User: The target is a Cdc6 C-terminal domain-containing protein from Thermococcus.

Target sequence: MPRRPKYPSEVKVAIPKEITVLYETPILEILLTKNEAEMAERIINHIKTNGRLWPDEWKVIIPTKSSRDIQLYYRTLKKLVSLGLIGRGKEGSFILSGELSRKLTVMIEKVNALIGGV

Starting antibody Fv, with heavy (HC) and light (LC) chains each numbered sequentially: VH: QVQLQQSGPRLVRPSQTLSLTCAISGDSVSSTNSFWSWIRQSPSRGLEWLGRTYYDGGWFDDYAVSVKSRITVNPDTSRNQFTLQLNSVTPEDTALYYCARIGAGEDDGLNAFDYWGQGTLVTVSS VL: QSALTQPASVSGSPGQSITISCTGTSSDVVDMDLVSWYQQHPDKAPKVLLYEVSKRASGVSSRFSGSKSGNTASLTISGLQAEDQADYHCSSLTFDGTQVFGGGTKLTVL

Reply: Every verdict on binding comes from a prediction, and the structures too are computed rather than measured.

User: HC Tyr54 grazes target Arg75, and HC Gly109 grazes target Ser66 and Ser67. Is HC Y54W/G109H beneficial, detrimental or neutral?

Reply: Detrimental, by prediction. The mutant has no reliable modelled placement, so contacts cannot explain the loss, and neither mutation can be blamed alone.

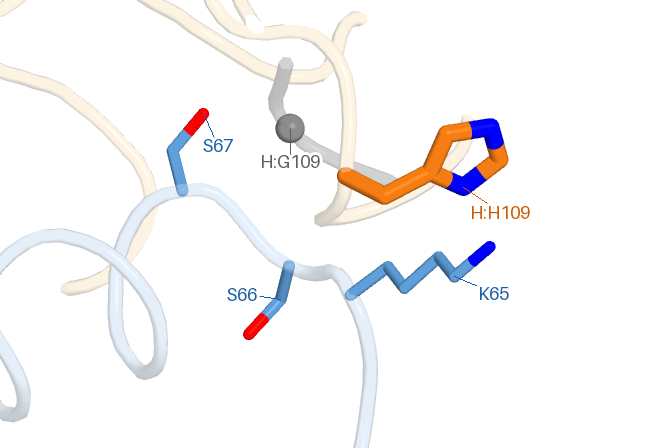
HC G109H near target Lys65, Ser66 and Ser67, with the old residue gray, the new one orange and the target's residues blue. Only one of the repeated predictions is pictured each time, with dashes for its possible hydrogen bonds; only those that persist from model to model count as bonds in the text.

User: LC Leu93 rests against target Gln71 and Tyr74. Could LC L93R give a tighter hold?

Reply: No, the predicted hold stays similar. The binder shifts, and arginine lies against target Ile70 and Tyr74 while hydrogen-bonding to Gln71. Its long stem may substitute for leucine. The template is unchanged.

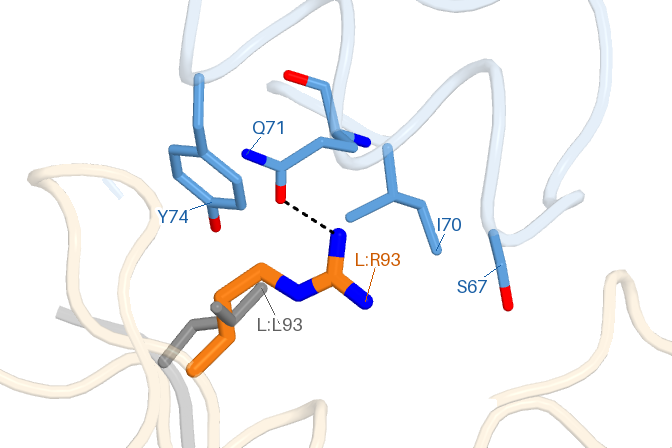
LC L93R with target Ser67, Ile70, Gln71 and Tyr74.

User: HC Trp59 brushes target Met1 and Arg3. How does HC W59E stack up against the template?

Reply: Roughly level in predicted binding, so it is not kept. Glutamate forms a salt bridge with target Arg3, which perhaps only repays the cost of shedding water.

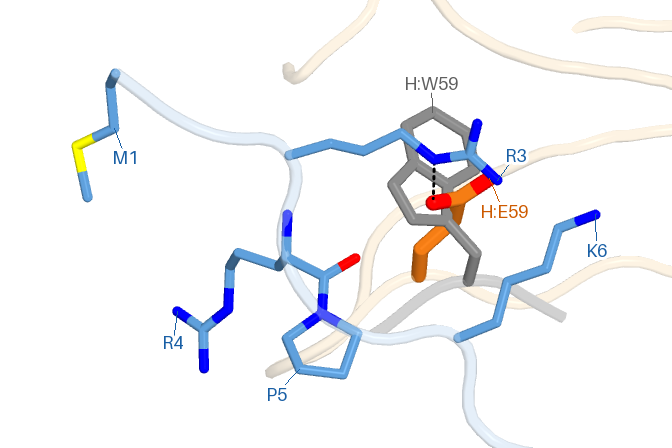
HC W59E beside target Met1, Arg3 and Lys6.

User: In CDR-L3, LC Thr94 skims target Tyr74 and LC Asp96 skims target Lys78. Which label fits LC T94W/D96W?

Reply: Beneficial in the model, and it becomes the template. The binder repositions, with LC Trp96 against target Leu77, Lys78 and Phe94, while LC Trp94 finds no lasting partner. Burying nonpolar surface may help, but the two mutations are not separated here.

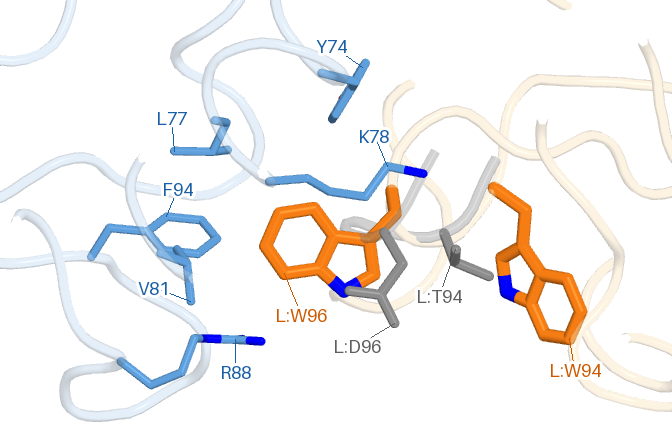
LC T94W/D96W with target Tyr74, Leu77, Lys78 and Phe94.

User: HC Asp56 forms salt bridges with target Arg68 and Arg75, while HC Asn111 hydrogen-bonds to target Ser67 and the Lys65 backbone. Could HC D56I/N111T tighten the hold?

Reply: No, a far looser hold is predicted, with no dependable bound structure. Isoleucine cannot pair with the arginines, a likely cost, though the threonine may contribute too.

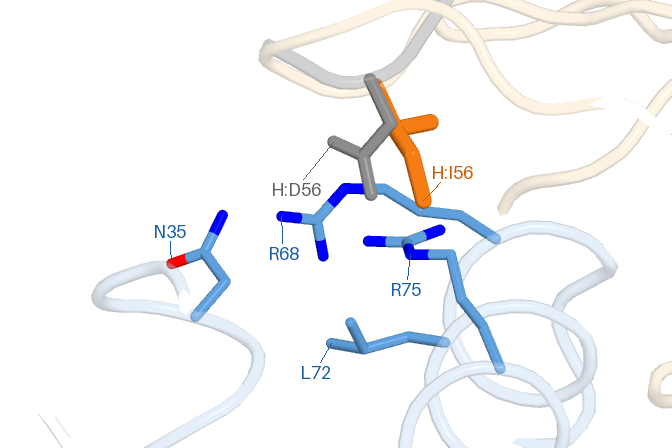
HC D56I laid onto the template's pose, near target Arg68, Leu72 and Arg75.

User: HC Phe35, in CDR-H1, sits against target Ser67, Arg68 and Gln71. How does HC F35Y compare with the template?

Reply: Behind it in predicted binding. Tyrosine keeps only target Gln71, and the salt bridge from LC Asp31 to target Lys59 disappears, although other contacts form. The added hydroxyl may fit poorly against this helix.

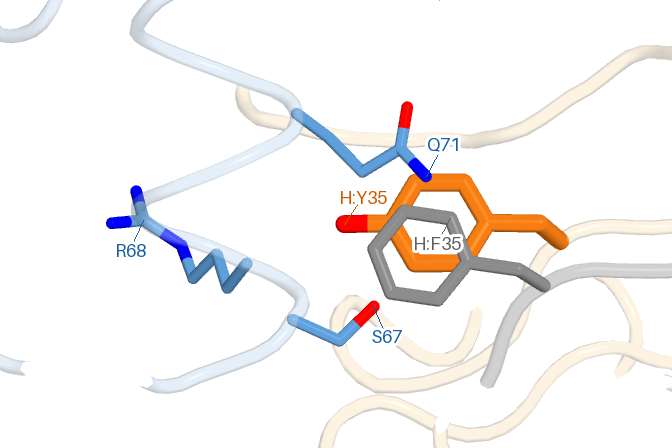
HC F35Y with target Ser67, Arg68 and Gln71.

User: HC Asp61 has no consistent target contact in this template. Is HC D61Q beneficial, detrimental or neutral?

Reply: Neutral, as computed, so aspartate stays. Glutamine finds no partner either, which probably explains why removing the charge matters little.

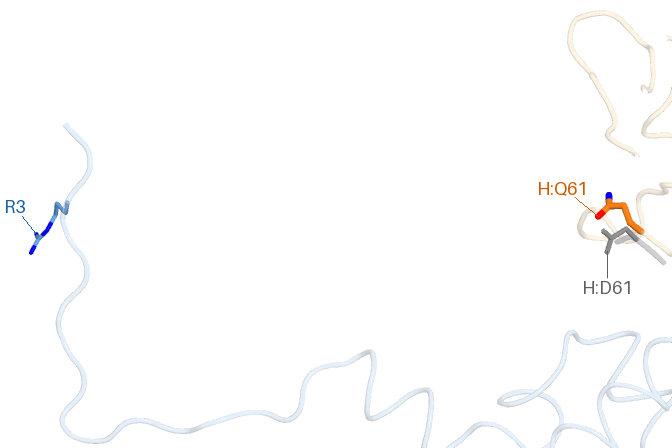
HC D61Q with target Arg3.

User: The LC Gly97 backbone hydrogen-bonds to target Gln71. Could LC G97I strengthen the grip?

Reply: No, the expected grip is much looser. No trustworthy pose emerges, but a branched side chain plausibly lacks room where glycine brings CDR-L3 close to the helix.

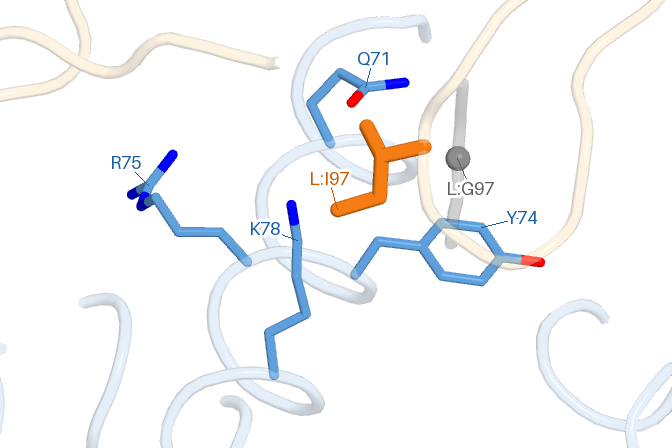
LC G97I laid onto the template's pose, with target Gln71, Tyr74, Arg75 and Lys78.

User: LC Leu34, in CDR-L1, touches target Trp58, Lys65 and Ile70. Where does LC L34Y stand against the template?

Reply: About level in the predictions, and leucine stays. Tyrosine still covers target Trp58 and Ile70, suggesting that this nonpolar patch accepts either side chain.

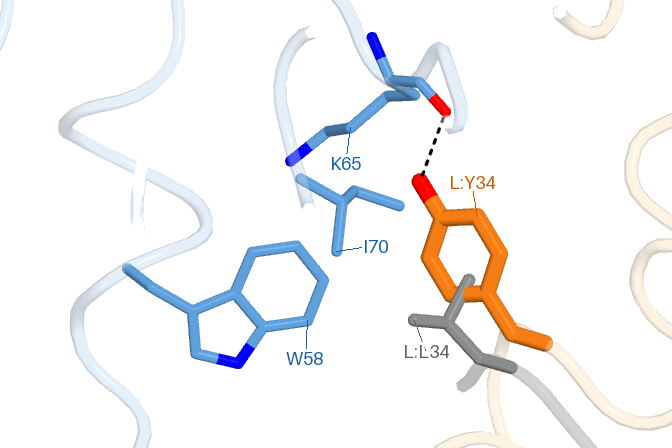
LC L34Y with target Trp58, Lys65 and Ile70.

User: HC Phe60 leans on target Arg75, and LC Trp96 on target Leu77, Lys78 and Phe94. Which label fits HC F60H/LC W96D?

Reply: Beneficial, by prediction, and both enter the template. Histidine stays against target Arg75, while the restored aspartate touches target Pro5 and bonds through its backbone to Lys78. LC Trp96 is therefore dispensable in this setting. Aspartate may suit the basic surroundings, but neither mutation earns sole credit.

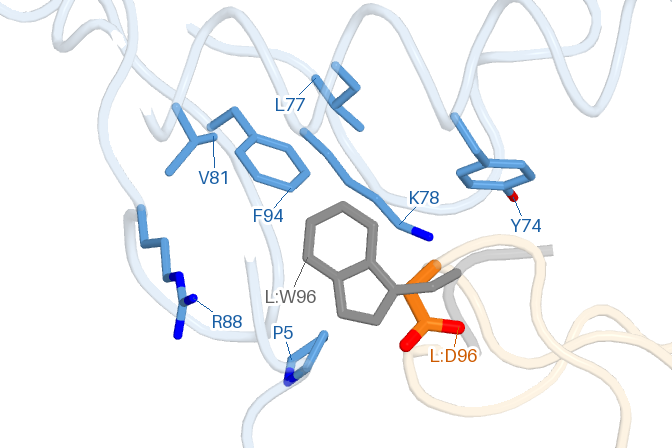
LC W96D with target Pro5, Leu77, Lys78 and Phe94.

User: HC Asp56 still pairs with target Arg68 and Arg75. Could HC D56N give a tighter hold?

Reply: No, the computed hold is far looser, and the mutant has no convincing placement. Asparagine is similar in size but uncharged, so this result, like the isoleucine mutant, points to a need for negative charge.

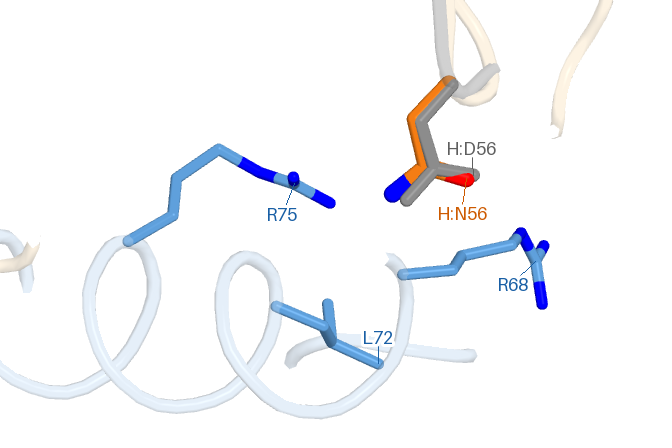
HC D56N laid onto the template's pose, with target Arg68, Leu72 and Arg75.

User: HC Arg52, in CDR-H2, lies against target Gln71 and hydrogen-bonds to it. How does HC R52N stack up?

Reply: Behind the template in modelled binding. Asparagine makes no stable target contact, probably because it is too short to reach Gln71.

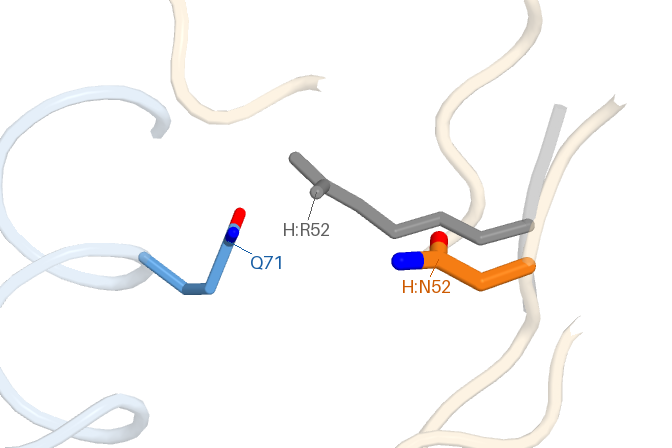
HC R52N with target Gln71.

User: HC Gly57, in the same loop, has no regular target partner. Is HC G57D beneficial, detrimental or neutral?

Reply: Beneficial in the prediction, so it joins the template. Aspartate hydrogen-bonds to target Asn35, and LC Glu52 gains contact with target Lys65. An extra polar bond from an unused position is a likely reason.

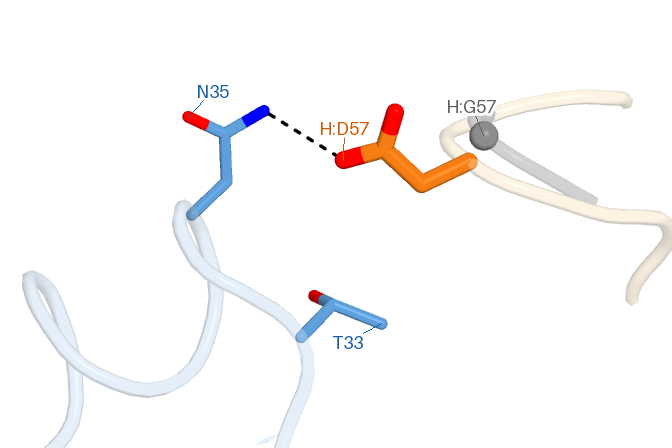
HC G57D with target Thr33 and Asn35.

User: LC Gly97 retains its backbone bond to target Gln71. Could LC G97Y tighten the hold?

Reply: No, a much looser hold is expected. Tyrosine presses against target Ile70, Gln71 and Tyr74, but the backbone bond is gone. HC Arg52 also loses packing against target Gln71, as does HC Asp56 against target Arg68 and Arg75. The ring seems to crowd out more valuable contacts.

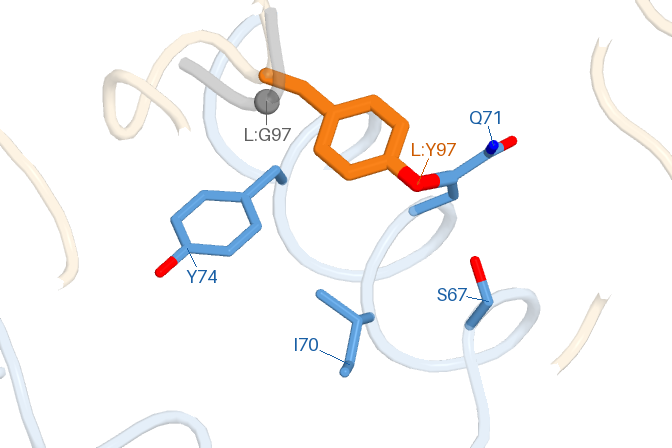
LC G97Y with target Ile70, Gln71 and Tyr74, the template laid onto the mutant's pose.

User: HC Gly109, in CDR-H3, currently makes no persistent target contact. How does HC G109P compare with the template?

Reply: Ahead of it in predicted binding, and it is carried forward. Proline has no steady partner either, but HC Ala104 now nestles against target Ser67 and Arg68, with a backbone-to-backbone bond to Arg68. Some contacts go, including a hydrogen bond from HC Asn111 to target Ser67. Proline may stiffen the loop in a useful shape, which the earlier histidine would not be expected to do.

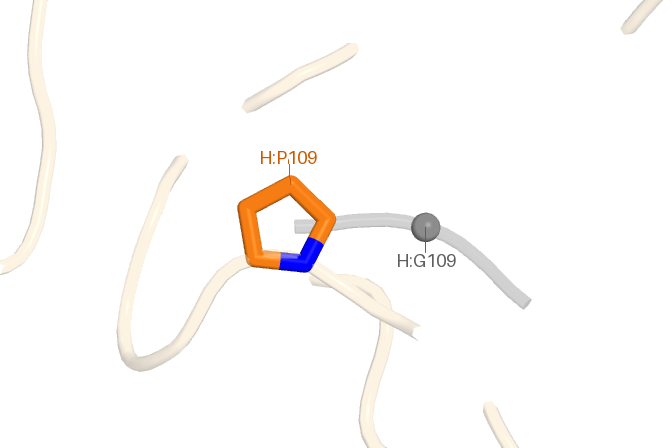
HC G109P, the template laid onto the mutant's pose, with no target residue near enough to draw.

User: LC Asp31 hydrogen-bonds to target Trp58, and the LC Gly97 backbone to target Gln71. Which label fits LC D31S/G97R?

Reply: Strongly detrimental, as modelled. The binder shifts, serine only grazes target Trp58 and Tyr74, and arginine lies against target Tyr74 and Arg75. HC Ala104 loses its backbone bond to target Arg68. Crowding at LC position 97 would match the other replacements there, though the serine may share the blame.

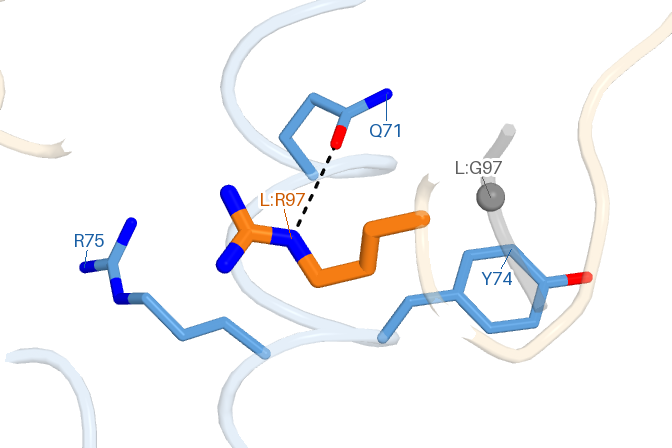
LC G97R with target Gln71, Tyr74 and Arg75.

User: Which design is best overall, and what does this target want?

Reply: The best carries HC G57D/F60H/G109P and LC T94W, and its predicted binding is far better than the start's.

Final sequence: VH: QVQLQQSGPRLVRPSQTLSLTCAISGDSVSSTNSFWSWIRQSPSRGLEWLGRTYYDDGWHDDYAVSVKSRITVNPDTSRNQFTLQLNSVTPEDTALYYCARIGAGEDDPLNAFDYWGQGTLVTVSS VL: QSALTQPASVSGSPGQSITISCTGTSSDVVDMDLVSWYQQHPDKAPKVLLYEVSKRASGVSSRFSGSKSGNTASLTISGLQAEDQADYHCSSLWFDGTQVFGGGTKLTVL

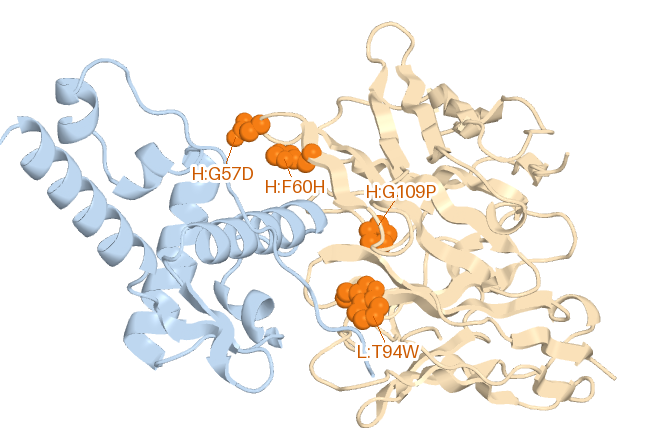
The final complex, with the target pale blue, the binder pale orange and side chains that differ from the start as orange spheres.

The predictions favor a close fit to the target's helical surface from Ser67 to Lys78. That means negative charge at HC 56 beside target Arg68 and Arg75, a long hydrogen-bonding arginine at HC 52 for target Gln71, and phenylalanine at HC 35. They also favor glycine at LC 97, whose backbone reaches target Gln71, and proline at HC 109, probably for loop shape.

Around that center, they favor acidic side chains facing basic ones: LC Asp28, Asp33, Glu52 and Asp96 pair with target Arg4, Lys59, Lys65 and Arg3, respectively. Aspartate is also preferred at HC 57, although its bond to target Asn35 does not persist in the final model. HC His60 and LC Trp94 lay their rings against target Arg75 and Arg3, though neither mutation is tested alone, and LC 34 can cover target Trp58 with leucine or tyrosine.

The predictions argue against neutralizing HC Asp56, shortening HC Arg52, adding a hydroxyl to HC Phe35 or putting a bulky side chain at LC 97, even one that makes new contacts.